The target was RNase P component 2 from Archaea.

Target sequence: MASKIKKLRLRPSARDRRRYFLVRARNEDVEKAILNYVGILGFARSAYMKVNLDAGDFKLEIGNGYIIGSCLVGSLDEVRAGLALVGIRVERVSGTLRGLKEKK

Starting minibinder sequence: PSEVDEFYADVRRFEETSDELTETQKLVFREGLEGLAAIPNYAEAFADFLENPDDYDPGSAEYRARVAFEYAFKLYYEWLDNQ

Modelled complex:
């Protein structure tokens, strides 16, 4: 049983690939918009999370009022659609945090 | 109690006592755990899910529980890694 749990924890998967994106919104509003659009199952499937970064360096580069959200690549279109319905625009998207910091 | 039951108890305790989870995360987390626990023989269903994740129909209760549990599992292990 423990080894079966370890298999799940250790299973690498392309479905775990994430996309990182900038939004100008509070995280609570982002989560609510996604939840309202895709429902509880869709929210879980998206694995949406706000990226927690050390204060100072990265926050200064992304501007006031911005956060970095992340979700699994297969859910990005749904996440963007849910955010768009409430007027939250996804500004940049990258497969890495480093790529997100660079100007487009 | 099985290792699966002990694991569920640990994850549920994390959800109930952590103040690091947002309200939306708690809602989704709780729905996943409660949905899985409502399945007869959920320990067996979870073990089968771990071994054969692609055999589940996306419309099934087991698939829904799987997706919600994977989310809870990732949050719990990220929290553990930061302790």
């Amino acid at each position: 049983m423990a080894s079966k749990i370890k298999k799940l924890r250790l299973r690498p998967s392309a479905r775990d690939r994430r996309r990182y994106f900038l939004v100008r919104a509070r995280n609570e509003d982002v989560e609510k918009a996604i939840l309202n659009y895709v429902g509880i199952l869709g929210f879980a499937r998206s694995a949406y999370m706000k990226v927690n970064l050390d204060a100072g360096d990265f926050k200064l580069e992304i501007g006031n009022g911005y956060i970095i959200g992340s979700c699994l690549v297969g859910s990005l279109d749904e996440v963007r659609a849910g955010l768009a319905l409430v007027g939250i625009r996804v500004e940049r998207v990258s497969g890495t945090l480093r790529g997100l910091k660079e100007k487009k | 109690p099985s290792e699966v039951d002990e694991f569920y108890a640990d994850v549920r305790r994390f959800e109930e006592t952590s103040d690091e989870l947002t309200e939306t995360q708690k809602l989704v987390f709780r729905e996943g755990l409660e949905g899985l626990a409502a399945i007869p023989n959920y320990a067996e269903a979870f073990a089968d899910f771990l071994e054969n994740p692609d055999d589940y129909d996306p419309g099934s209760a087991e698939y829904r529980a799987r997706v919600a549990f994977e989310y809870a599992f990732k949050l719990y292990y990220e929290w553990l890694d930061n302790q």

All structures and changes in binding described here were computed, not measured in the laboratory.

The first mutant carried leucine in place of the binder's Tyr77: no predicted change in binding. In helix 4, the tyrosine had rested against the target's Arg9, whereas leucine met its Lys6, and binder Leu50 lost contact with target Leu8. The new arrangement was apparently an even exchange, and the starting sequence remained the working design.

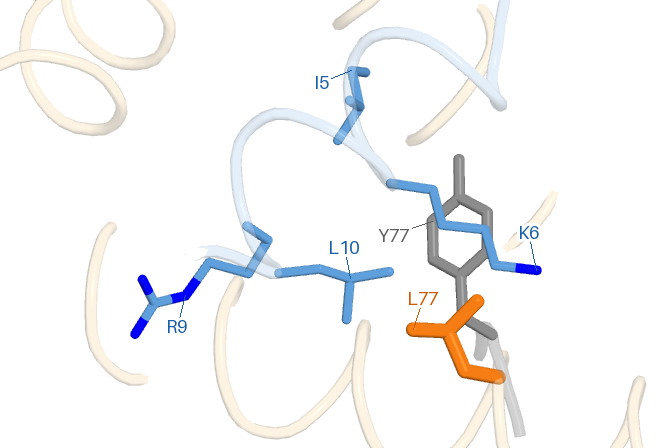
Leucine (orange) in place of binder Tyr77 (gray), with target Ile5, Lys6, Arg9 and Leu10 in blue. These views use one predicted model apiece and draw its polar contacts as dashes; the text goes by what most predictions agree on, which may be fewer bonds.

With serine in place of the binder's Glu31 and tyrosine in place of Phe73, the second mutant was expected to bind about as tightly as the working design. Serine preserved the contact between helix 2 and target Ile40. In helix 4, Phe73 had touched target Ile5, Leu8 and Arg9; tyrosine kept only Leu8 but formed a hydrogen bond to its backbone. That bond may have offset the lost packing. Neither substitution was kept.

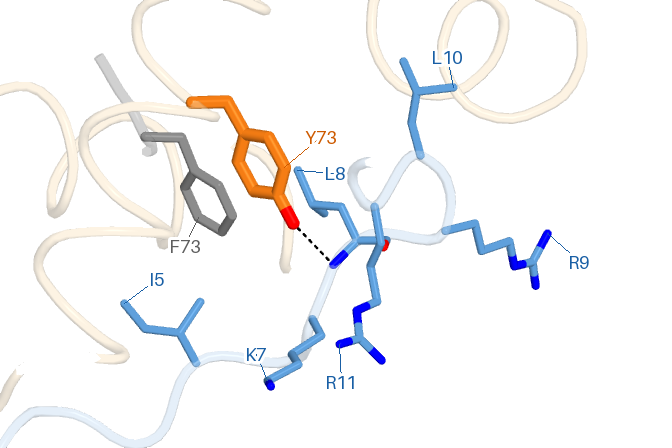
Tyrosine in place of binder Phe73, with target Ile5, Leu8 and Arg9.

Following substitution of alanine for Tyr71, the binder was predicted to bind more weakly. This helix 4 tyrosine had lain against target Phe43, Ala44 and Ala47, a nonpolar patch that a methyl group probably could not cover. The mutant could not be placed reliably on the target, and tyrosine was retained.

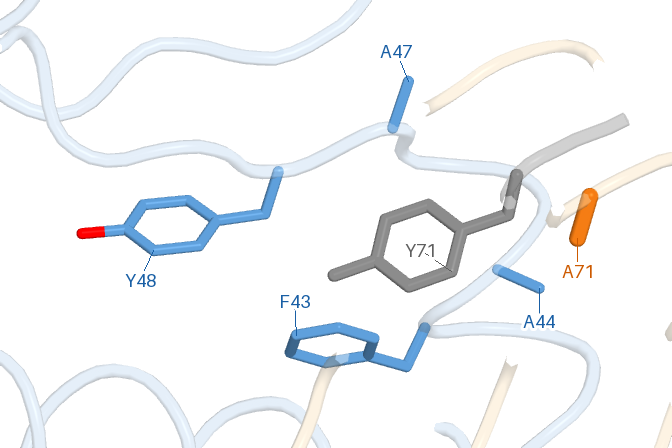
Alanine in place of binder Tyr71, with target Phe43, Ala44, Ala47 and Tyr48.

Methionine in place of Lys74 gave a far better binder in the predictions. The lysine, in helix 4, had only grazed target Leu72, while methionine settled against target Ala47 and Met49. A flexible, uncharged side chain presumably suited this nonpolar surface, where burying a charged amine would be costly. This mutant became the working design.

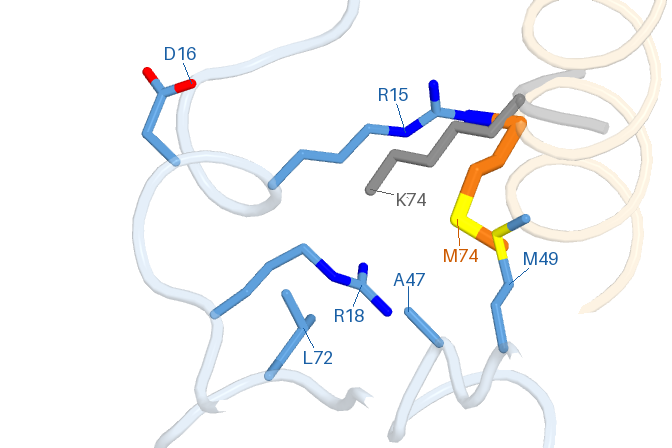
Methionine in place of binder Lys74, with target Ala47, Met49 and Leu72.

The mutant with isoleucine in place of Thr22 and threonine in place of Val28 was expected to bind far less tightly than the working design. Thr22, in a loop, had formed a hydrogen bond with the target's Glu31, which an isoleucine side chain cannot do. Val28, in helix 2, had touched target Phe43 and Ala44, where a hydroxyl might lack a partner. No dependable model of the complex emerged, and either substitution could have been responsible. Both were discarded.

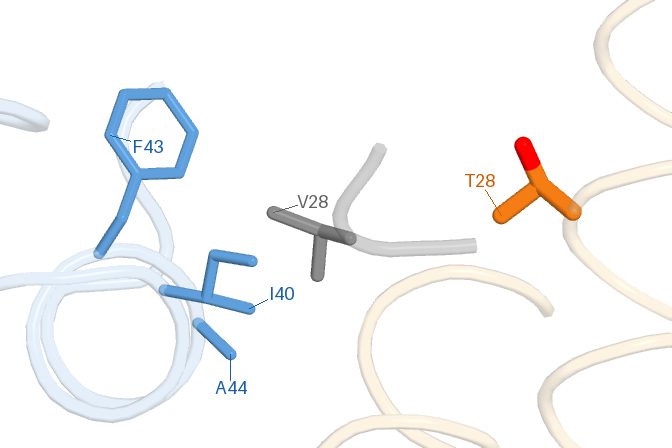
Threonine in place of binder Val28, overlaid on the earlier design's pose, with target Ile40, Phe43 and Ala44.

With alanine in place of Arg64, modelled binding was weaker. Both side chains reached from helix 4 to target Leu41, but the mutant lost the contacts of binder Glu3 with target Ile5 and of binder Tyr77 with target Arg9. The long aliphatic stem of arginine may have covered the leucine better and steadied the binder. Arginine stayed.

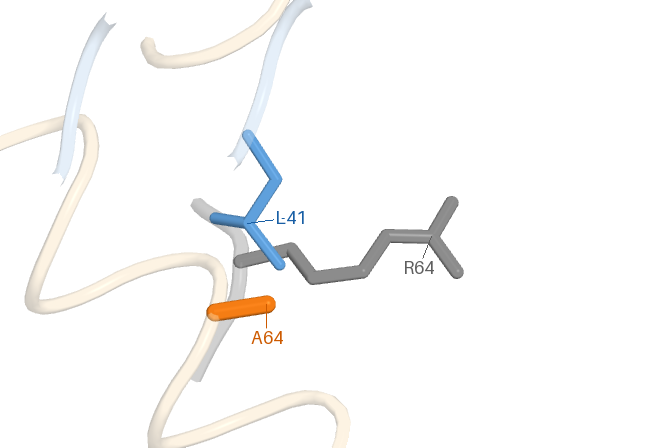
Alanine in place of binder Arg64, with target Leu41.

Next came tryptophan in place of Glu3 and tyrosine in place of Gln25: a far worse binder, by prediction. Glu3, in helix 1, had touched target Ile5, and Gln25, in helix 2, had only brushed target Glu31. The large rings may have been hard to accommodate, but the mutant's position was too uncertain to show this or to separate their effects. Neither was carried forward.

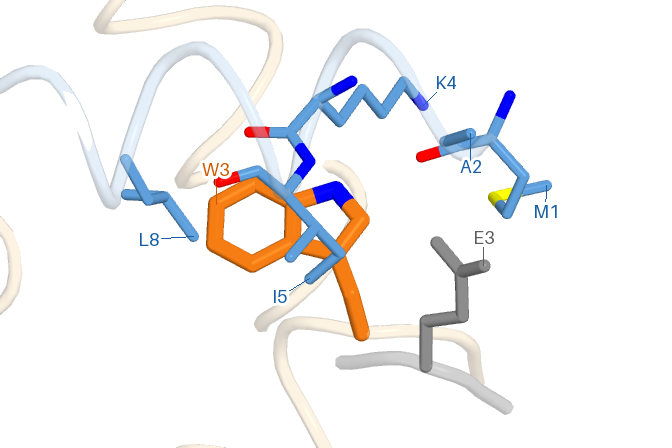
Tryptophan in place of binder Glu3, overlaid on the earlier design's pose, with target Lys4, Ile5 and Leu8.

Taken alone, asparagine in place of Val67 was expected to loosen binding. The valine, in helix 4, had nestled among target Leu41, Ala44 and Arg45; asparagine scarcely reached the latter two. Binder Tyr77 gained a hydrogen bond to the backbone of target Ile5, while binder Glu3 lost contact with that residue. A polar amide seemed a poor replacement for compact hydrophobic packing, and valine was kept.

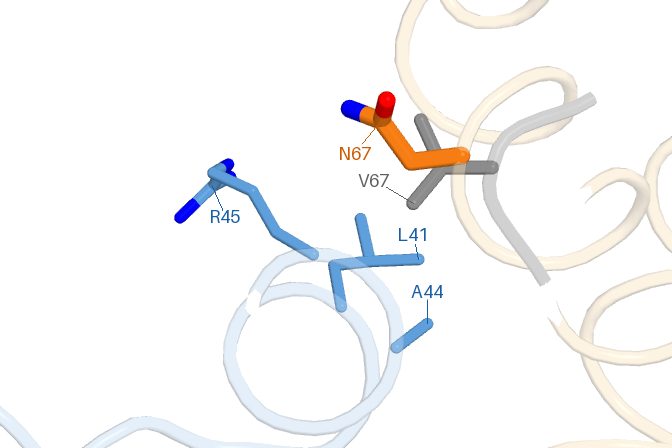
Asparagine in place of binder Val67, with target Leu41, Ala44 and Arg45.

Following substitution of methionine for Glu78, the binder was computed to bind more weakly. Either residue in this helix 4 position lay against target Met49, and binder Phe73 even gained a contact with target Leu10. The contacts did not explain the decline, and the working design was unchanged.

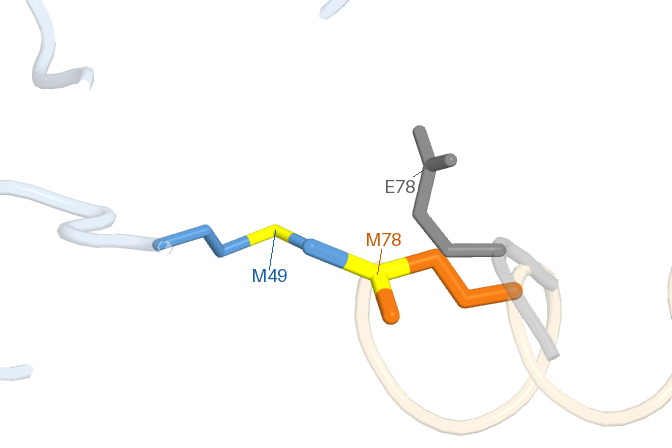
Methionine in place of binder Glu78, with target Met49.

Asparagine in place of Tyr71 gave a far worse predicted binder. In the working design, the tyrosine both covered target Phe43, Ala44 and Ala47 and formed a hydrogen bond to the backbone of target Tyr48. As with alanine, no trustworthy placement was obtained. Asparagine can form hydrogen bonds, but it probably lacked the reach and broad face of the ring, so tyrosine again stayed.

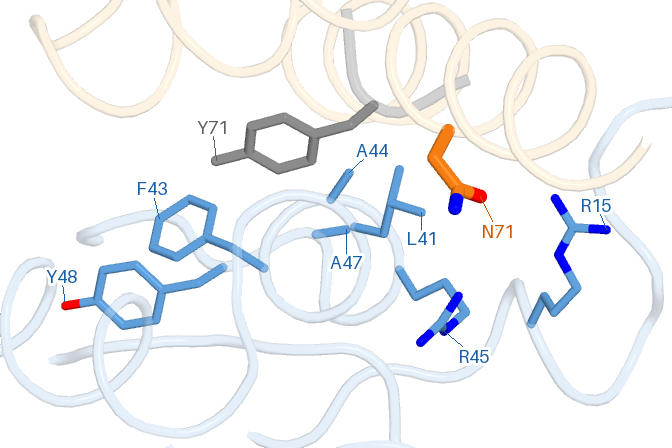
Asparagine in place of binder Tyr71, with target Phe43, Ala44, Ala47 and Tyr48.

The mutant with leucine in place of Glu70 was expected to bind less tightly than the working design. The glutamate, in helix 4, had no consistent partner, whereas leucine met target Leu10; target Ile5 also gained binder Tyr77 as a neighbour and lost binder Glu3. Removing a negative charge near target Arg11 may have cost more than the added packing returned. The substitution was dropped.

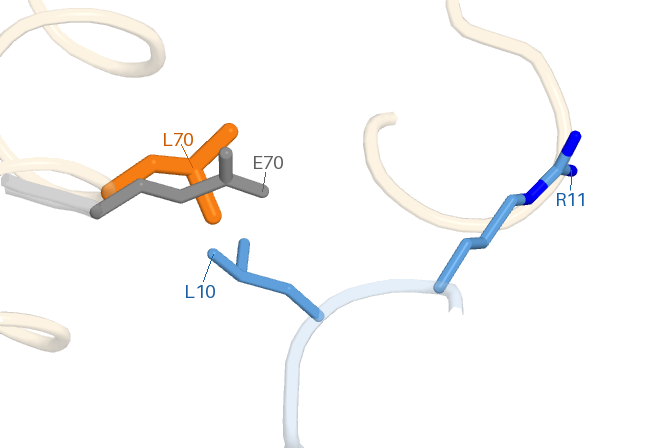
Leucine in place of binder Glu70, with target Leu10 and Arg11.

With phenylalanine in place of Glu3 and tryptophan in place of Glu78, predicted binding was weaker. Phenylalanine extended the existing contact with target Ile5 to Lys4 and Leu8, and tryptophan remained on target Met49. The binder shifted, however: its Tyr77 reached target Ile5, but its Phe46 left target Leu8 and its Met74 left target Met49. The added bulk may have displaced useful packing, and neither substitution was retained.

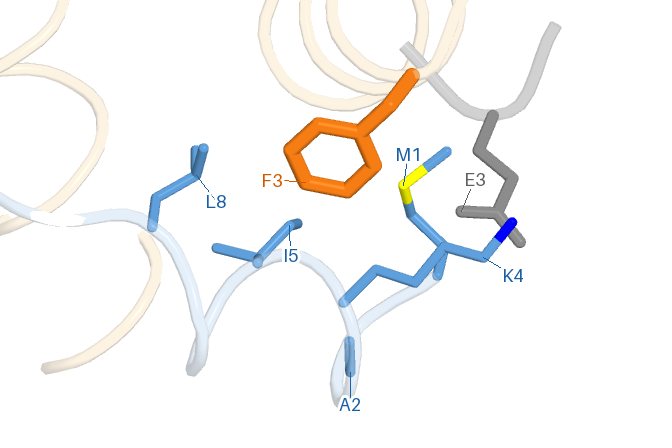
Phenylalanine in place of binder Glu3, with target Lys4, Ile5 and Leu8.

Alanine in place of both Glu3 and Phe73 gave a better binder in the predictions. Glu3 had touched target Ile5, and Phe73 target Leu8 and Arg9, but neither alanine held a persistent contact. The binder moved, parting its Val28, Leu50 and Arg64 from target Ala44, Leu8 and Leu41, respectively. These losses did not explain the gain, although smaller side chains may have allowed a more favourable fit against the target's N-terminal loop. The two substitutions entered the working design together, their separate effects unknown.

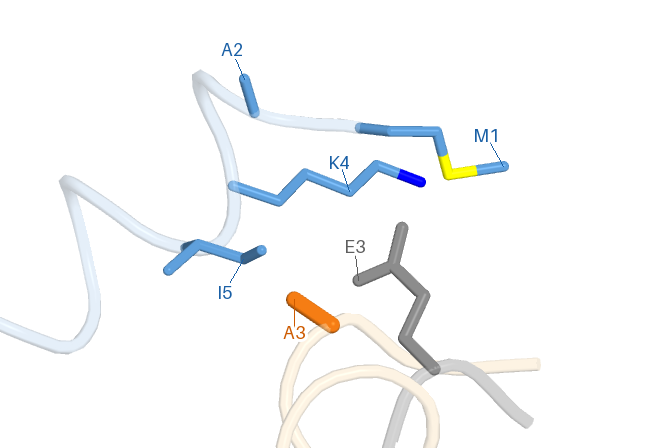
Alanine in place of binder Glu3, with target Met1, Ala2, Lys4 and Ile5.

Taken alone, leucine in place of Phe7 was expected to tighten binding. Both residues reached from helix 1 to target Leu8. Elsewhere, binder Arg64 regained target Leu41, and binder Met74 lost target Met49. The smaller hydrophobic side chain perhaps fitted the loop more easily, though the contacts offered no clear cause. Leucine joined the working design.

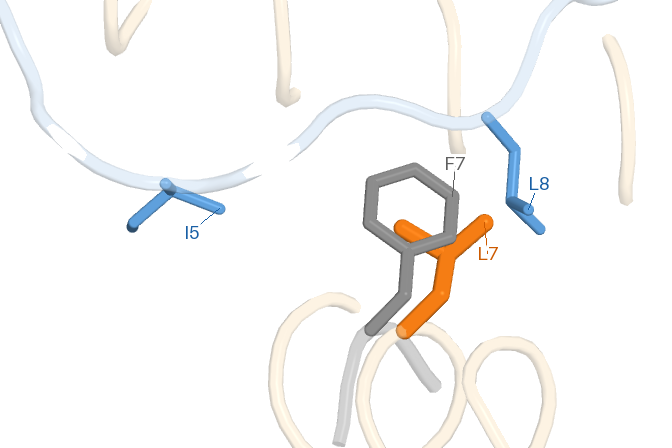
Leucine in place of binder Phe7, with target Ile5 and Leu8.

Following substitution of isoleucine for Ala73, the binder was predicted to bind about as strongly as before. The alanine by then touched target Leu10, and isoleucine did the same. The extra nonpolar bulk found no new partner, which may explain the lack of benefit, and alanine was kept.

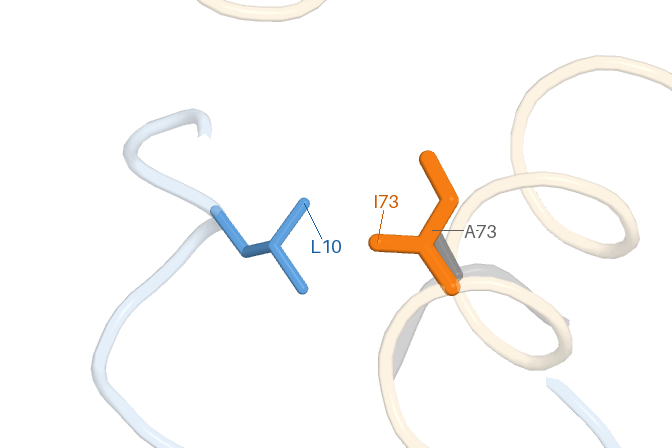
Isoleucine in place of binder Ala73, with target Leu10.

Another mutant carried isoleucine in place of Glu78 and glutamate in place of Asp81, both in helix 4: essentially no change in computed binding. Isoleucine kept the contact with target Met49 and added target Ala14. Glutamate preserved the salt bridge to target Lys7 and also lay against that residue. The added contacts appeared to bring no net advantage, and neither substitution was adopted.

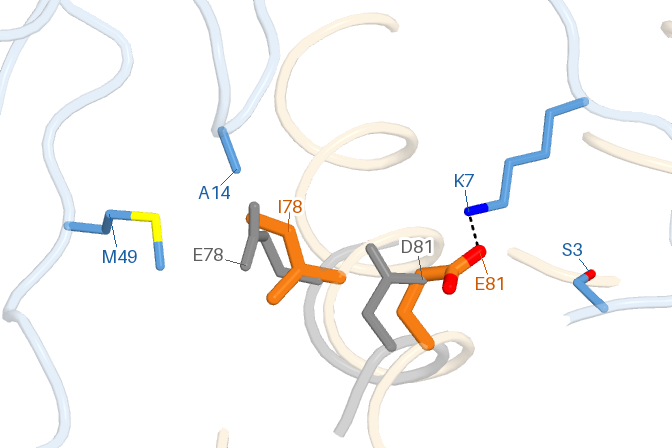
Isoleucine and glutamate in place of binder Glu78 and Asp81, with target Ser3, Lys7, Ala14 and Met49.

The best design overall thus carried Ala3, Leu7, Ala73 and Met74. It was predicted to bind far better than the starting design, through a confidently modelled interface.

Final sequence: PSAVDELYADVRRFEETSDELTETQKLVFREGLEGLAAIPNYAEAFADFLENPDDYDPGSAEYRARVAFEYAAMLYYEWLDNQ

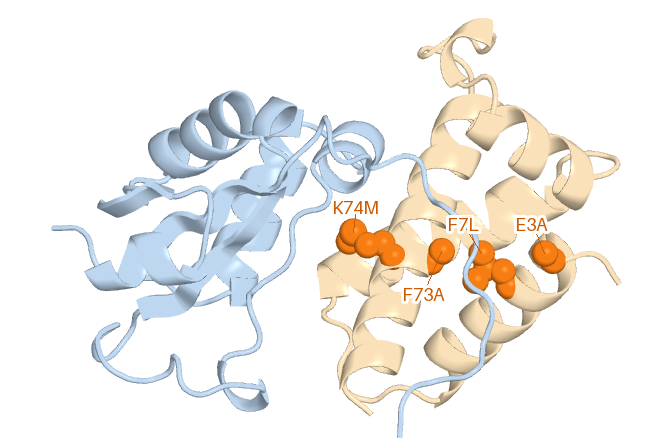
The final complex, with the target in pale blue, the binder in pale orange and the substituted side chains as orange spheres.

The predictions favoured an interface carried by binder helix 4 on the target's largely nonpolar surface between Leu41 and Met49. They preferred a compact hydrophobic residue at binder position 67, tyrosine at 71 for packing and a backbone hydrogen bond, methionine over lysine at 74, and the long side chain of arginine at 64. Binder Thr22 and Val28 added a hydrogen bond to target Glu31 and packing on target Phe43, although they were tested only together.

Along the target's basic N-terminal loop, the predictions favoured modest nonpolar side chains: leucine at binder position 7 and the alanine pair at 3 and 73, with isoleucine also tolerated at 73. Acidic residues complemented this loop, binder Glu70 and Asp81 forming salt bridges with target Arg11 and Lys7 in the final model. The changes to avoid were small or polar replacements for Tyr71, a polar amide at 67, and hydrophobic bulk added merely for more contact, since leucine at 70, methionine at 78 and both double mutants with an aromatic residue at 3 all weakened predicted binding.